# A nanobody against bacterial ribosomal protein bS18

The starting design was a nanobody modelled with all three CDR loops against bS18, a protein of the bacterial small ribosomal subunit.

Target: MKKRRRCRFCKNKVDDIDYKDTSLLKGFINERGKILSSRITKLCSFHQRRLTQAIKRAREIALLPYEIK

Starting nanobody: QVQLAESGGGLVQPGGSLRLSCSASGGTFGIFRMGWYRQAPGKQRELVASILGMISGKTNYADSVKGRFTISRDNVEKRVYLEMNNLKPEDTAVYYCNAEDVFGEYWGQGTQVTVSS

Backbone model:
Amino acid sequence: MKKRRRCRFCKNKVDDIDYKDTSLLKGFINERGKILSSRITKLCSFHQRRLTQAIKRAREIALLPYEIK
Amino acid sequence: QVQLAESGGGLVQPGGSLRLSCSASGGTFGIFRMGWYRQAPGKQRELVASILGMISGKTNYADSVKGRFTISRDNVEKRVYLEMNNLKPEDTAVYYCNAEDVFGEYWGQGTQVTVSS
């Protein structure tokens, strides 16, 4: 089995990131609505992808904003 | 930044109950875990209970408190609670609220819980 980097979500056994967790997800977007990169979040690639997917789903149903330029 | 405020500590007899409360303020988005630690005089701070801030609400308890303590949260007001039942003298400690985001951990000032006859 391929070993993942042990990020804070890995250490806390976070299995899934739900798009309905808007209070949590808001902490991973900046003031312009951009999703924070893994360099900033320090999440492993698995959790960063799940986070990004959840945020994008939340945007589609107007729970979170899209990026402003 | 994030500020944590505890309440609910006090003096109680063995077998009694207390409810601790903690509220978070000051930029609380991104907090994914909240919990309680305790420190008795001359001992290291130890985890008591924690709860994930996701919808799943997964909990974790120290073995010494399982079945007696219950952690819960209120995501609307960013509060976490610790219901402490069947209290024992060895539960005597300063109890600290703790929160975690991807940048680090935050701590409250602590509230004293004393269990004695």

Numbering runs sequentially along each chain, without an antibody scheme. All structures and outcomes came from computational prediction, and none was measured.

In CDR1, F29 lay against target S23 and K26, F32 covered target R8, F9 and N12, and R33 hydrogen-bonded to that asparagine. In CDR2, M54 met target F9, V14 and L24, I55 rested on target D18, K20 and D21, and K58 paired with target D15. In CDR3, E100 formed a salt bridge with target R8, V102 nestled among target F9, F28, T41 and L43, and F103 touched target I40.

Each mutant was built on and compared with the baseline, the best design up to that point. Residues belong to the nanobody unless marked as the target's.

## CDR1 and CDR3 around target R8 and F9

The F29S+G30L+F32K mutant was predicted to bind far less strongly than the starting design. It had no reliable placement on the target. Removing both aromatic rings, putting a lysine near target R8 and adding bulk at G30 could each have contributed.

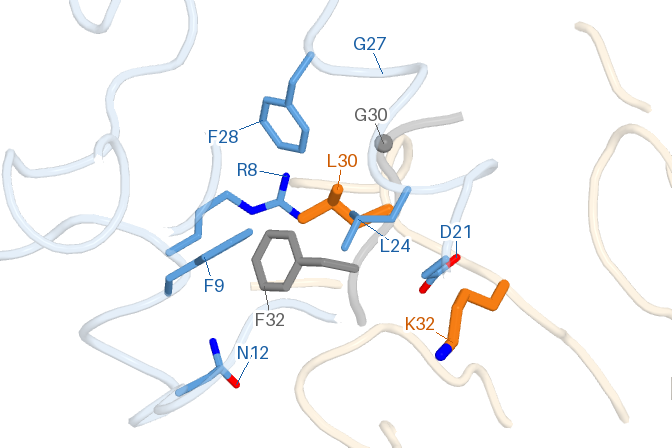
G30L and F32K near target R8, F9, N12 and L24, with old side chains in gray, new ones in orange and target residues in blue. These views use one predicted model apiece and draw its polar contacts as dashes; a bond that most other predictions lack is treated as absent in the text.

Introducing G104A+E105D gave tighter predicted binding, and this became the baseline. E105 had made no consistent contact, whereas the shorter D105 formed a salt bridge with target R8. A104, like the glycine, only grazed that arginine. Elsewhere, G30 gained a backbone-to-backbone hydrogen bond with target S23, and L52 settled against target V14. The extra charge pair was a plausible cause, although the substitutions were not tested separately.

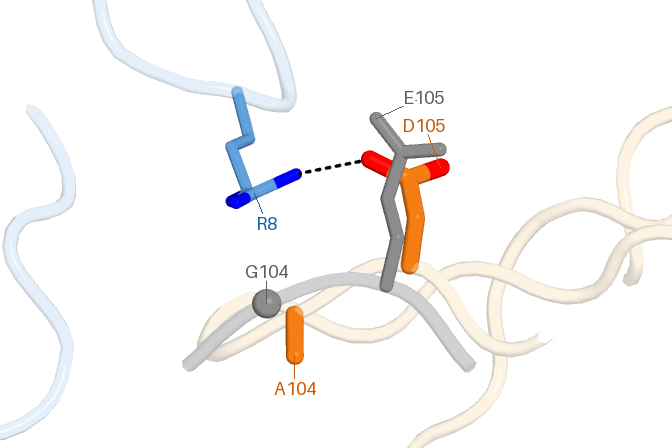
E105D and G104A beside target R8.

## CDR2 and its neighbouring loops

Following I31L+I55R+G57V, the target was expected to be bound far worse than by the baseline. The model could not settle on an arrangement for the complex. I31 had only brushed target L24 and G57 had no regular partner, so I55 was the only substantial contact changed, but that did not establish blame.

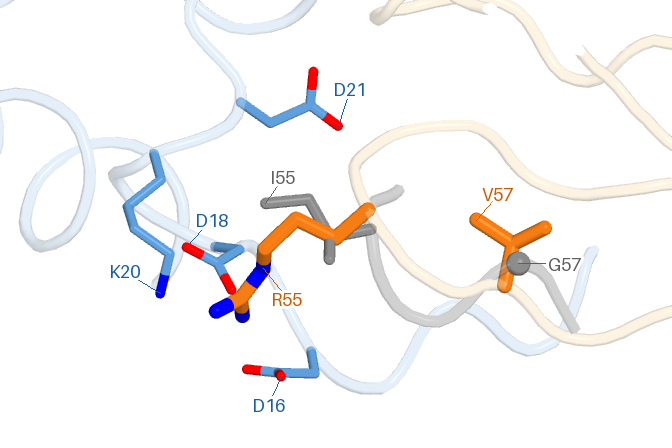
I55R and G57V, laid onto the baseline's pose, near target D16, D18, K20 and D21.

In the model, L52V+V102L left the nanobody worse at binding. The shorter V52 touched target N12 instead of V14, and M54 lost its packing on target F9 and V14. L102 kept the valine's contacts, including a backbone hydrogen bond to target R8, and added target T41. This suggested that thinner hydrophobic packing under CDR2 outweighed any gain in CDR3.

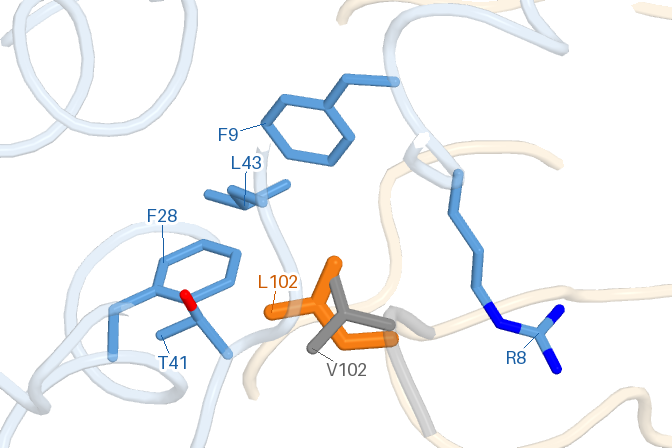
V102L among target R8, F9, F28, T41 and L43.

I31L+I55R+D101N greatly weakened the predicted interaction. Again no dependable pose emerged. D101N removed a negative charge at the fringe of target R8, but the I31L+I55R pair, shared with the earlier mutant, was also a suspect.

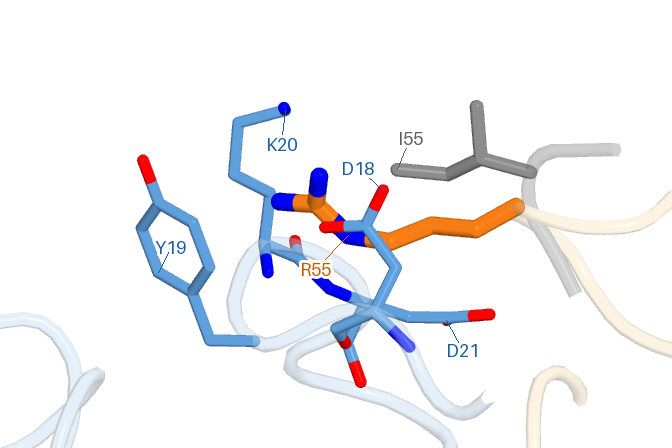
I55R, overlaid on the baseline's pose, near target D18, Y19, K20 and D21.

The F29D+I55G mutant was computed to bind about as strongly as the baseline, which was kept. D29 still touched target K26 but no longer S23. G55 gave up the isoleucine's packing and made a backbone hydrogen bond to target D21. Neither large side chain seemed essential here, though an acid near the target's lysine may have offset some loss.

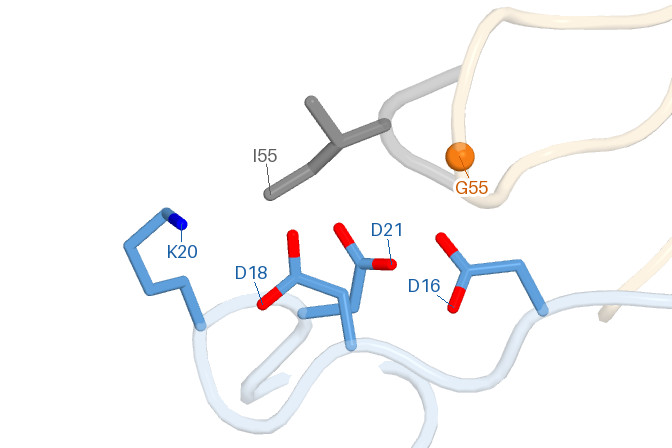
I55G near target D16, D18, K20 and D21.

## The edges at target S23 and V14

With G30Y+D105E, predicted binding became much looser. No trustworthy pose was found. G30 had been hydrogen-bonded to the backbone of target S23, a close approach that probably left little room for tyrosine. The mutant also replaced the aspartate paired with target R8, so the cause remained ambiguous.

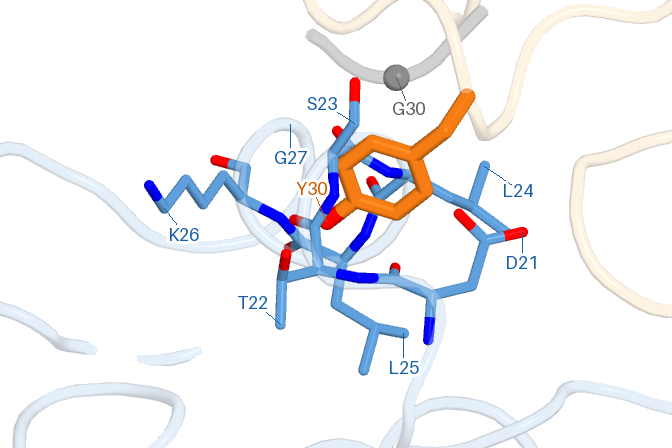
G30Y, placed on the baseline's pose, beside the target stretch from D21 to G27.

After F29L+L52F+F103L, the modelled hold on the target was far worse than the baseline's. L29 kept target K26 but lost S23, and L103 lost the contact with target I40. F52 reached beyond target V14 to F9 and L24, while M54 lost target F9, F32 lost target N12, and G30 lost its hydrogen bond. New contacts from F32 to target F28 and from the M54 backbone to target D21 did not compensate. The larger ring at 52 may have displaced its neighbours, or the ring at 103 may have been missed.

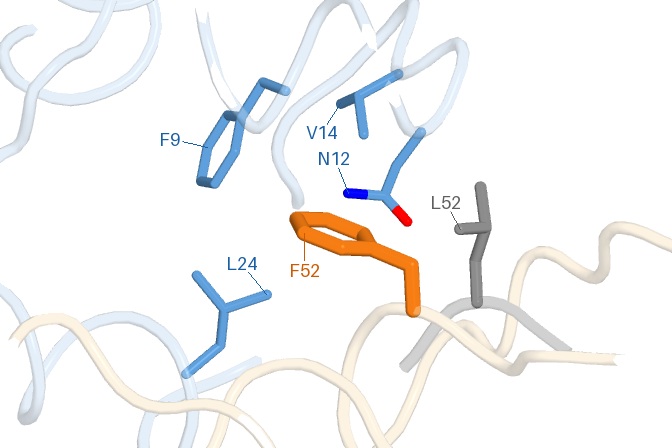
L52F against target F9, N12, V14 and L24.

## Position 55 and the target's D18–D21 loop

G53M+I55R+G57V appeared in the model to make the nanobody better at binding, and all three substitutions were carried into the new baseline. R55 kept the isoleucine's packing on target D18, K20 and D21. It added a salt bridge to target D18 and a backbone hydrogen bond to target D21, although its charge lay close to target K20. Neither M53 nor V57 made a lasting contact, and M54 lost target F9.

Arginine suited the two acids chemically, but replacing two glycines might also have stiffened the loop. Since I55R+G57V had already appeared in a much poorer mutant, its effect evidently depended on the surrounding sequence.

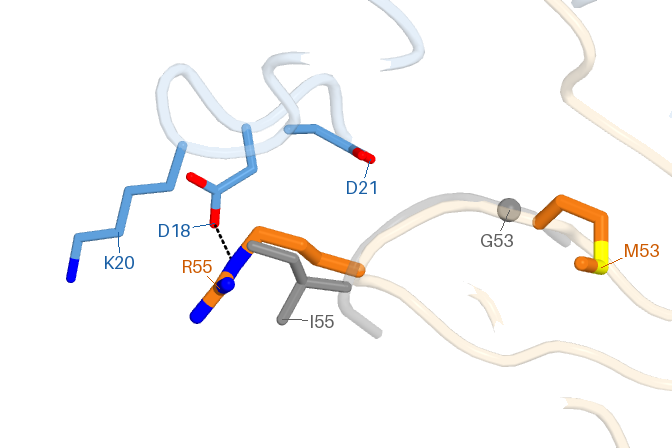
I55R and G53M near target D18, K20 and D21.

I31L+S56T left the predicted interaction essentially alone and was not adopted. L31 skimmed target L24 as the isoleucine had, and T56 came only marginally into contact with target D16. I31L was therefore tolerated alongside R55 in this background, and the contacts did not explain the two earlier collapses with that pair.

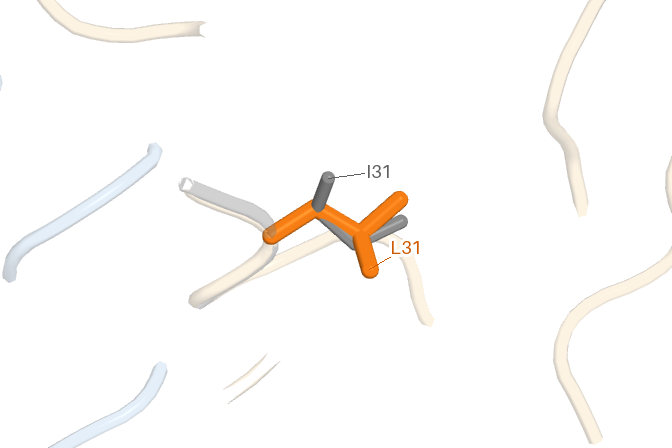
I31L, with no target residue near enough to be drawn.

The F29G+R55I+A104G mutant was predicted to bind less strongly than the baseline. G29 lost the ring's packing on target S23 and K26, and neighbouring G30 lost its hydrogen bond. I55 kept the packing and backbone bond but not the salt bridge to target D18. Position 104 stayed peripheral.

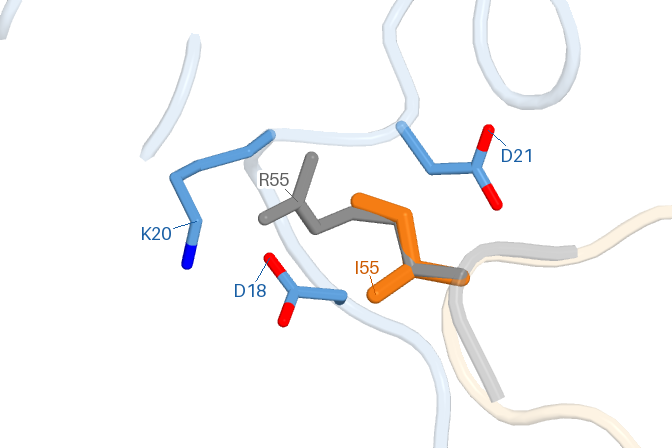
R55I beside target D18, K20 and D21.

Introducing F29L+R55I+D105E kept computed binding roughly steady, so the baseline stood. L29 preserved both of the phenylalanine's contacts. I55 lost the salt bridge to target D18, and E105, only grazing target R8 and K11, lost the aspartate's bridge. Neither charge pair was thus indispensable, perhaps partly because isoleucine also removed the repulsion from target K20. The result pointed to G30Y as the likelier problem in G30Y+D105E.

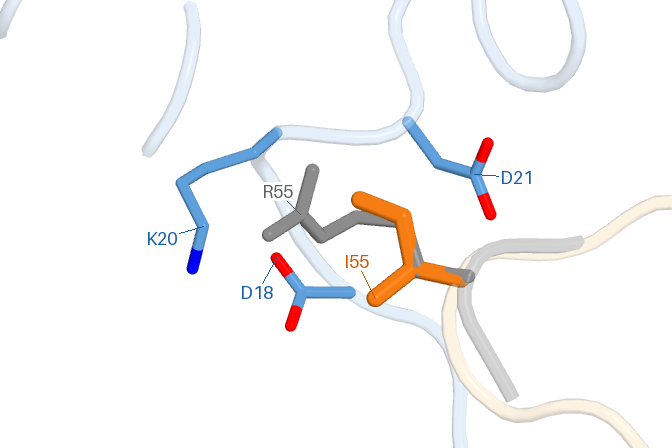
R55I at the target loop containing D18, K20 and D21.

Following R55Y+E100D, the target was expected to be bound worse than by the baseline. Y55 kept its backbone bond but lost the salt bridge to target D18 and the packing on target D21. D100 still paired with target R8, yet lacked the glutamate's packing there and its hydrogen bond to target N12. The backbone bond to target R8 also moved from V102 to D101, and R33 picked up packing on target N12. Given the tolerance seen at 55, the shortened acid was the more likely cause, though it was not isolated.

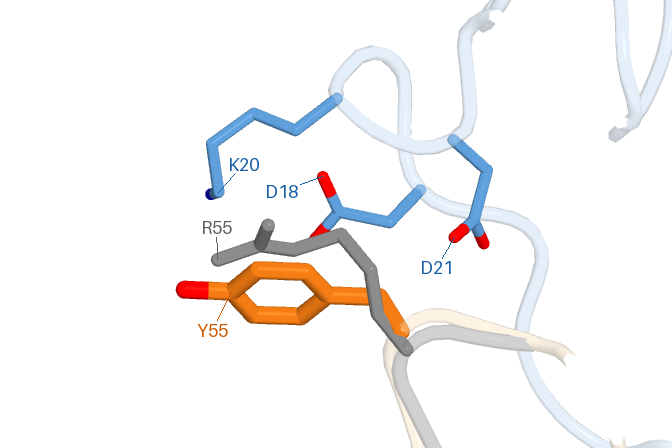
R55Y near target D18, K20 and D21.

In the model, F29L+R55I+A104G left binding no clearly better or worse, and it was not kept. L29 packed on target S23 and K26, I55 again lacked the salt bridge, and G104 remained at the margin of target R8. This mutant differed from the weaker F29G+R55I+A104G only at 29, which isolated a benefit of leucine over glycine. A side chain there probably helped seat CDR1 against the target helix.

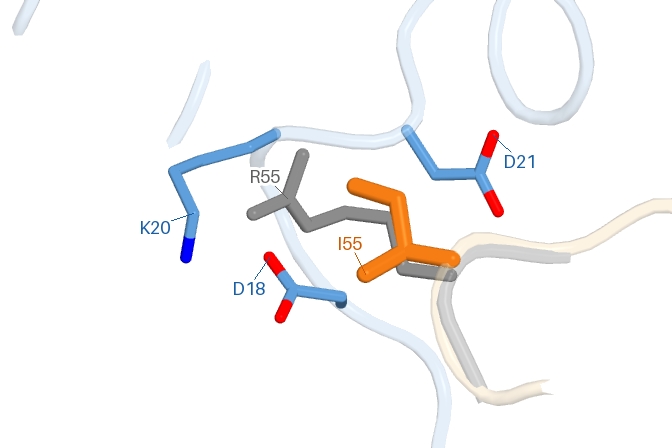
R55I next to target D18, K20 and D21.

## CDR1 and CDR2 across the target face

G30F+K58R+D101T sharply weakened the predicted interaction. F30 lay against target G27 instead of bonding to the backbone of target S23, and F29 lost target K26. R58 merely packed on target K13, whereas the lysine had bonded to that residue's backbone and paired with target D15. T101 remained marginal, while E100 lost packing on target R8 and R33 gained some on target N12. Bulk at 30 again accompanied a large drop, but the lost lysine contacts could have mattered too.

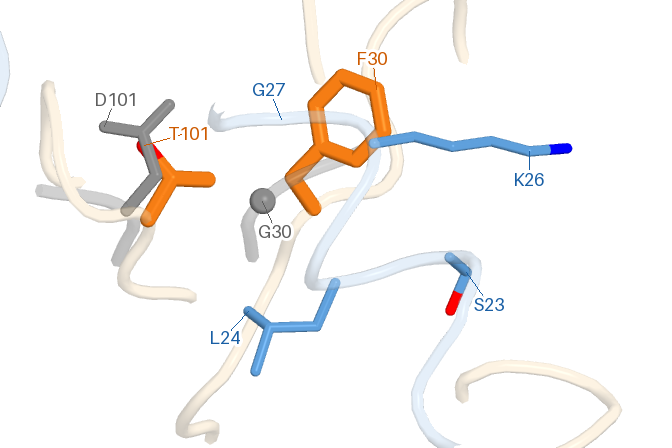
G30F and D101T, shown with target S23, L24, K26 and G27.

The F32M+M54Y+R55H mutant was computed to bind far less strongly than the baseline. Its position on the target could not be modelled with confidence. F32 had covered target R8, F9, N12 and V14, with M54 alongside on target V14 and L24. Reshaping both may have spoiled this central packing, while histidine would have been a weaker partner than arginine for target D18.

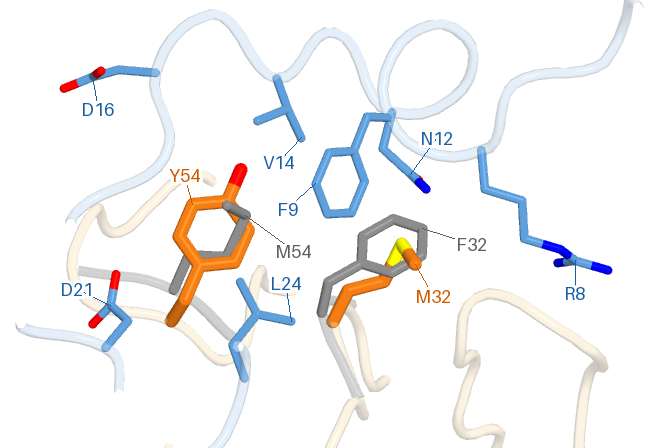
F32M and M54Y near target R8, F9, N12, V14 and L24.

With F29W+F32M, predicted binding was looser. W29 touched the same target residues as the phenylalanine. M32 kept target R8 and F9 but lost N12 and V14, and V102 lost target F9, although R33 gained packing on target N12. The likeliest reading was that flexible methionine filled this site less well than a flat ring.

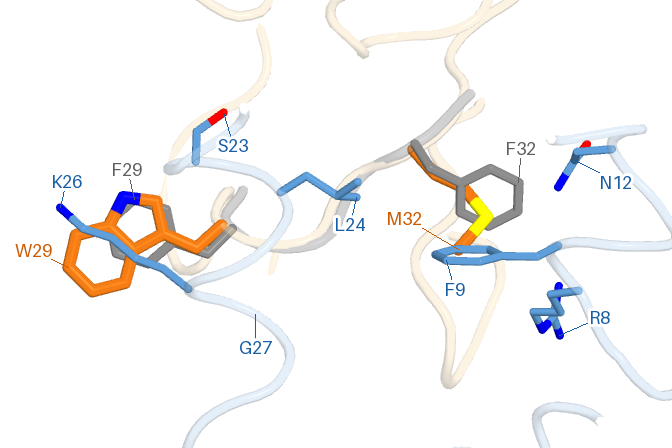
F32M and F29W, with target R8, F9, N12, S23 and K26.

## The whole interface

The best design carried G53M+I55R+G57V+G104A+E105D. It had a confidently modelled interface and was predicted to bind far better than the start.

Final nanobody: QVQLAESGGGLVQPGGSLRLSCSASGGTFGIFRMGWYRQAPGKQRELVASILMMRSVKTNYADSVKGRFTISRDNVEKRVYLEMNNLKPEDTAVYYCNAEDVFADYWGQGTQVTVSS

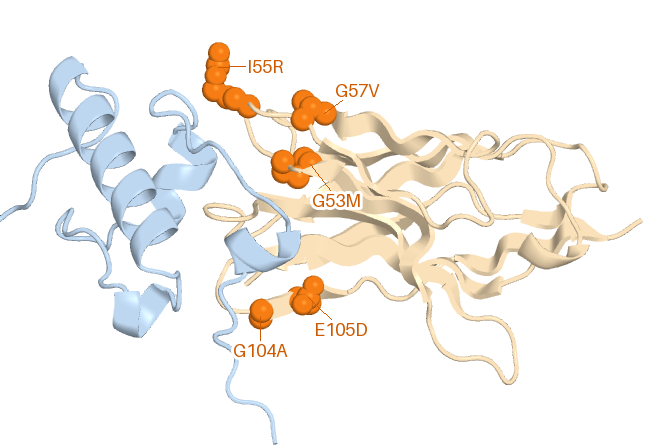
The final complex, with the target in pale blue, the nanobody in pale orange and side chains that differ from the start as orange spheres.

Most substitutions were tested in groups, so single-position preferences remain inferences. The predictions favored a hydrophobic core of F32, L52, M54 and V102 over target F9, V14, L24 and F28, with F103 on target I40. Around it they favored a full-length glutamate at 100 for target R8 and N12, and lysine at 58 for target K13 and D15. R33, which bonded to target N12, was never varied.

The rim was more forgiving. Position 29 accepted phenylalanine, leucine or, in one combination, aspartate. Arginine at 55 and aspartate at 105 complemented the target's charges, but both were replaceable. The changes to avoid, on these predictions, were bulk at 30, glycine at 29, loss of the ring at 32 and resizing the other core side chains.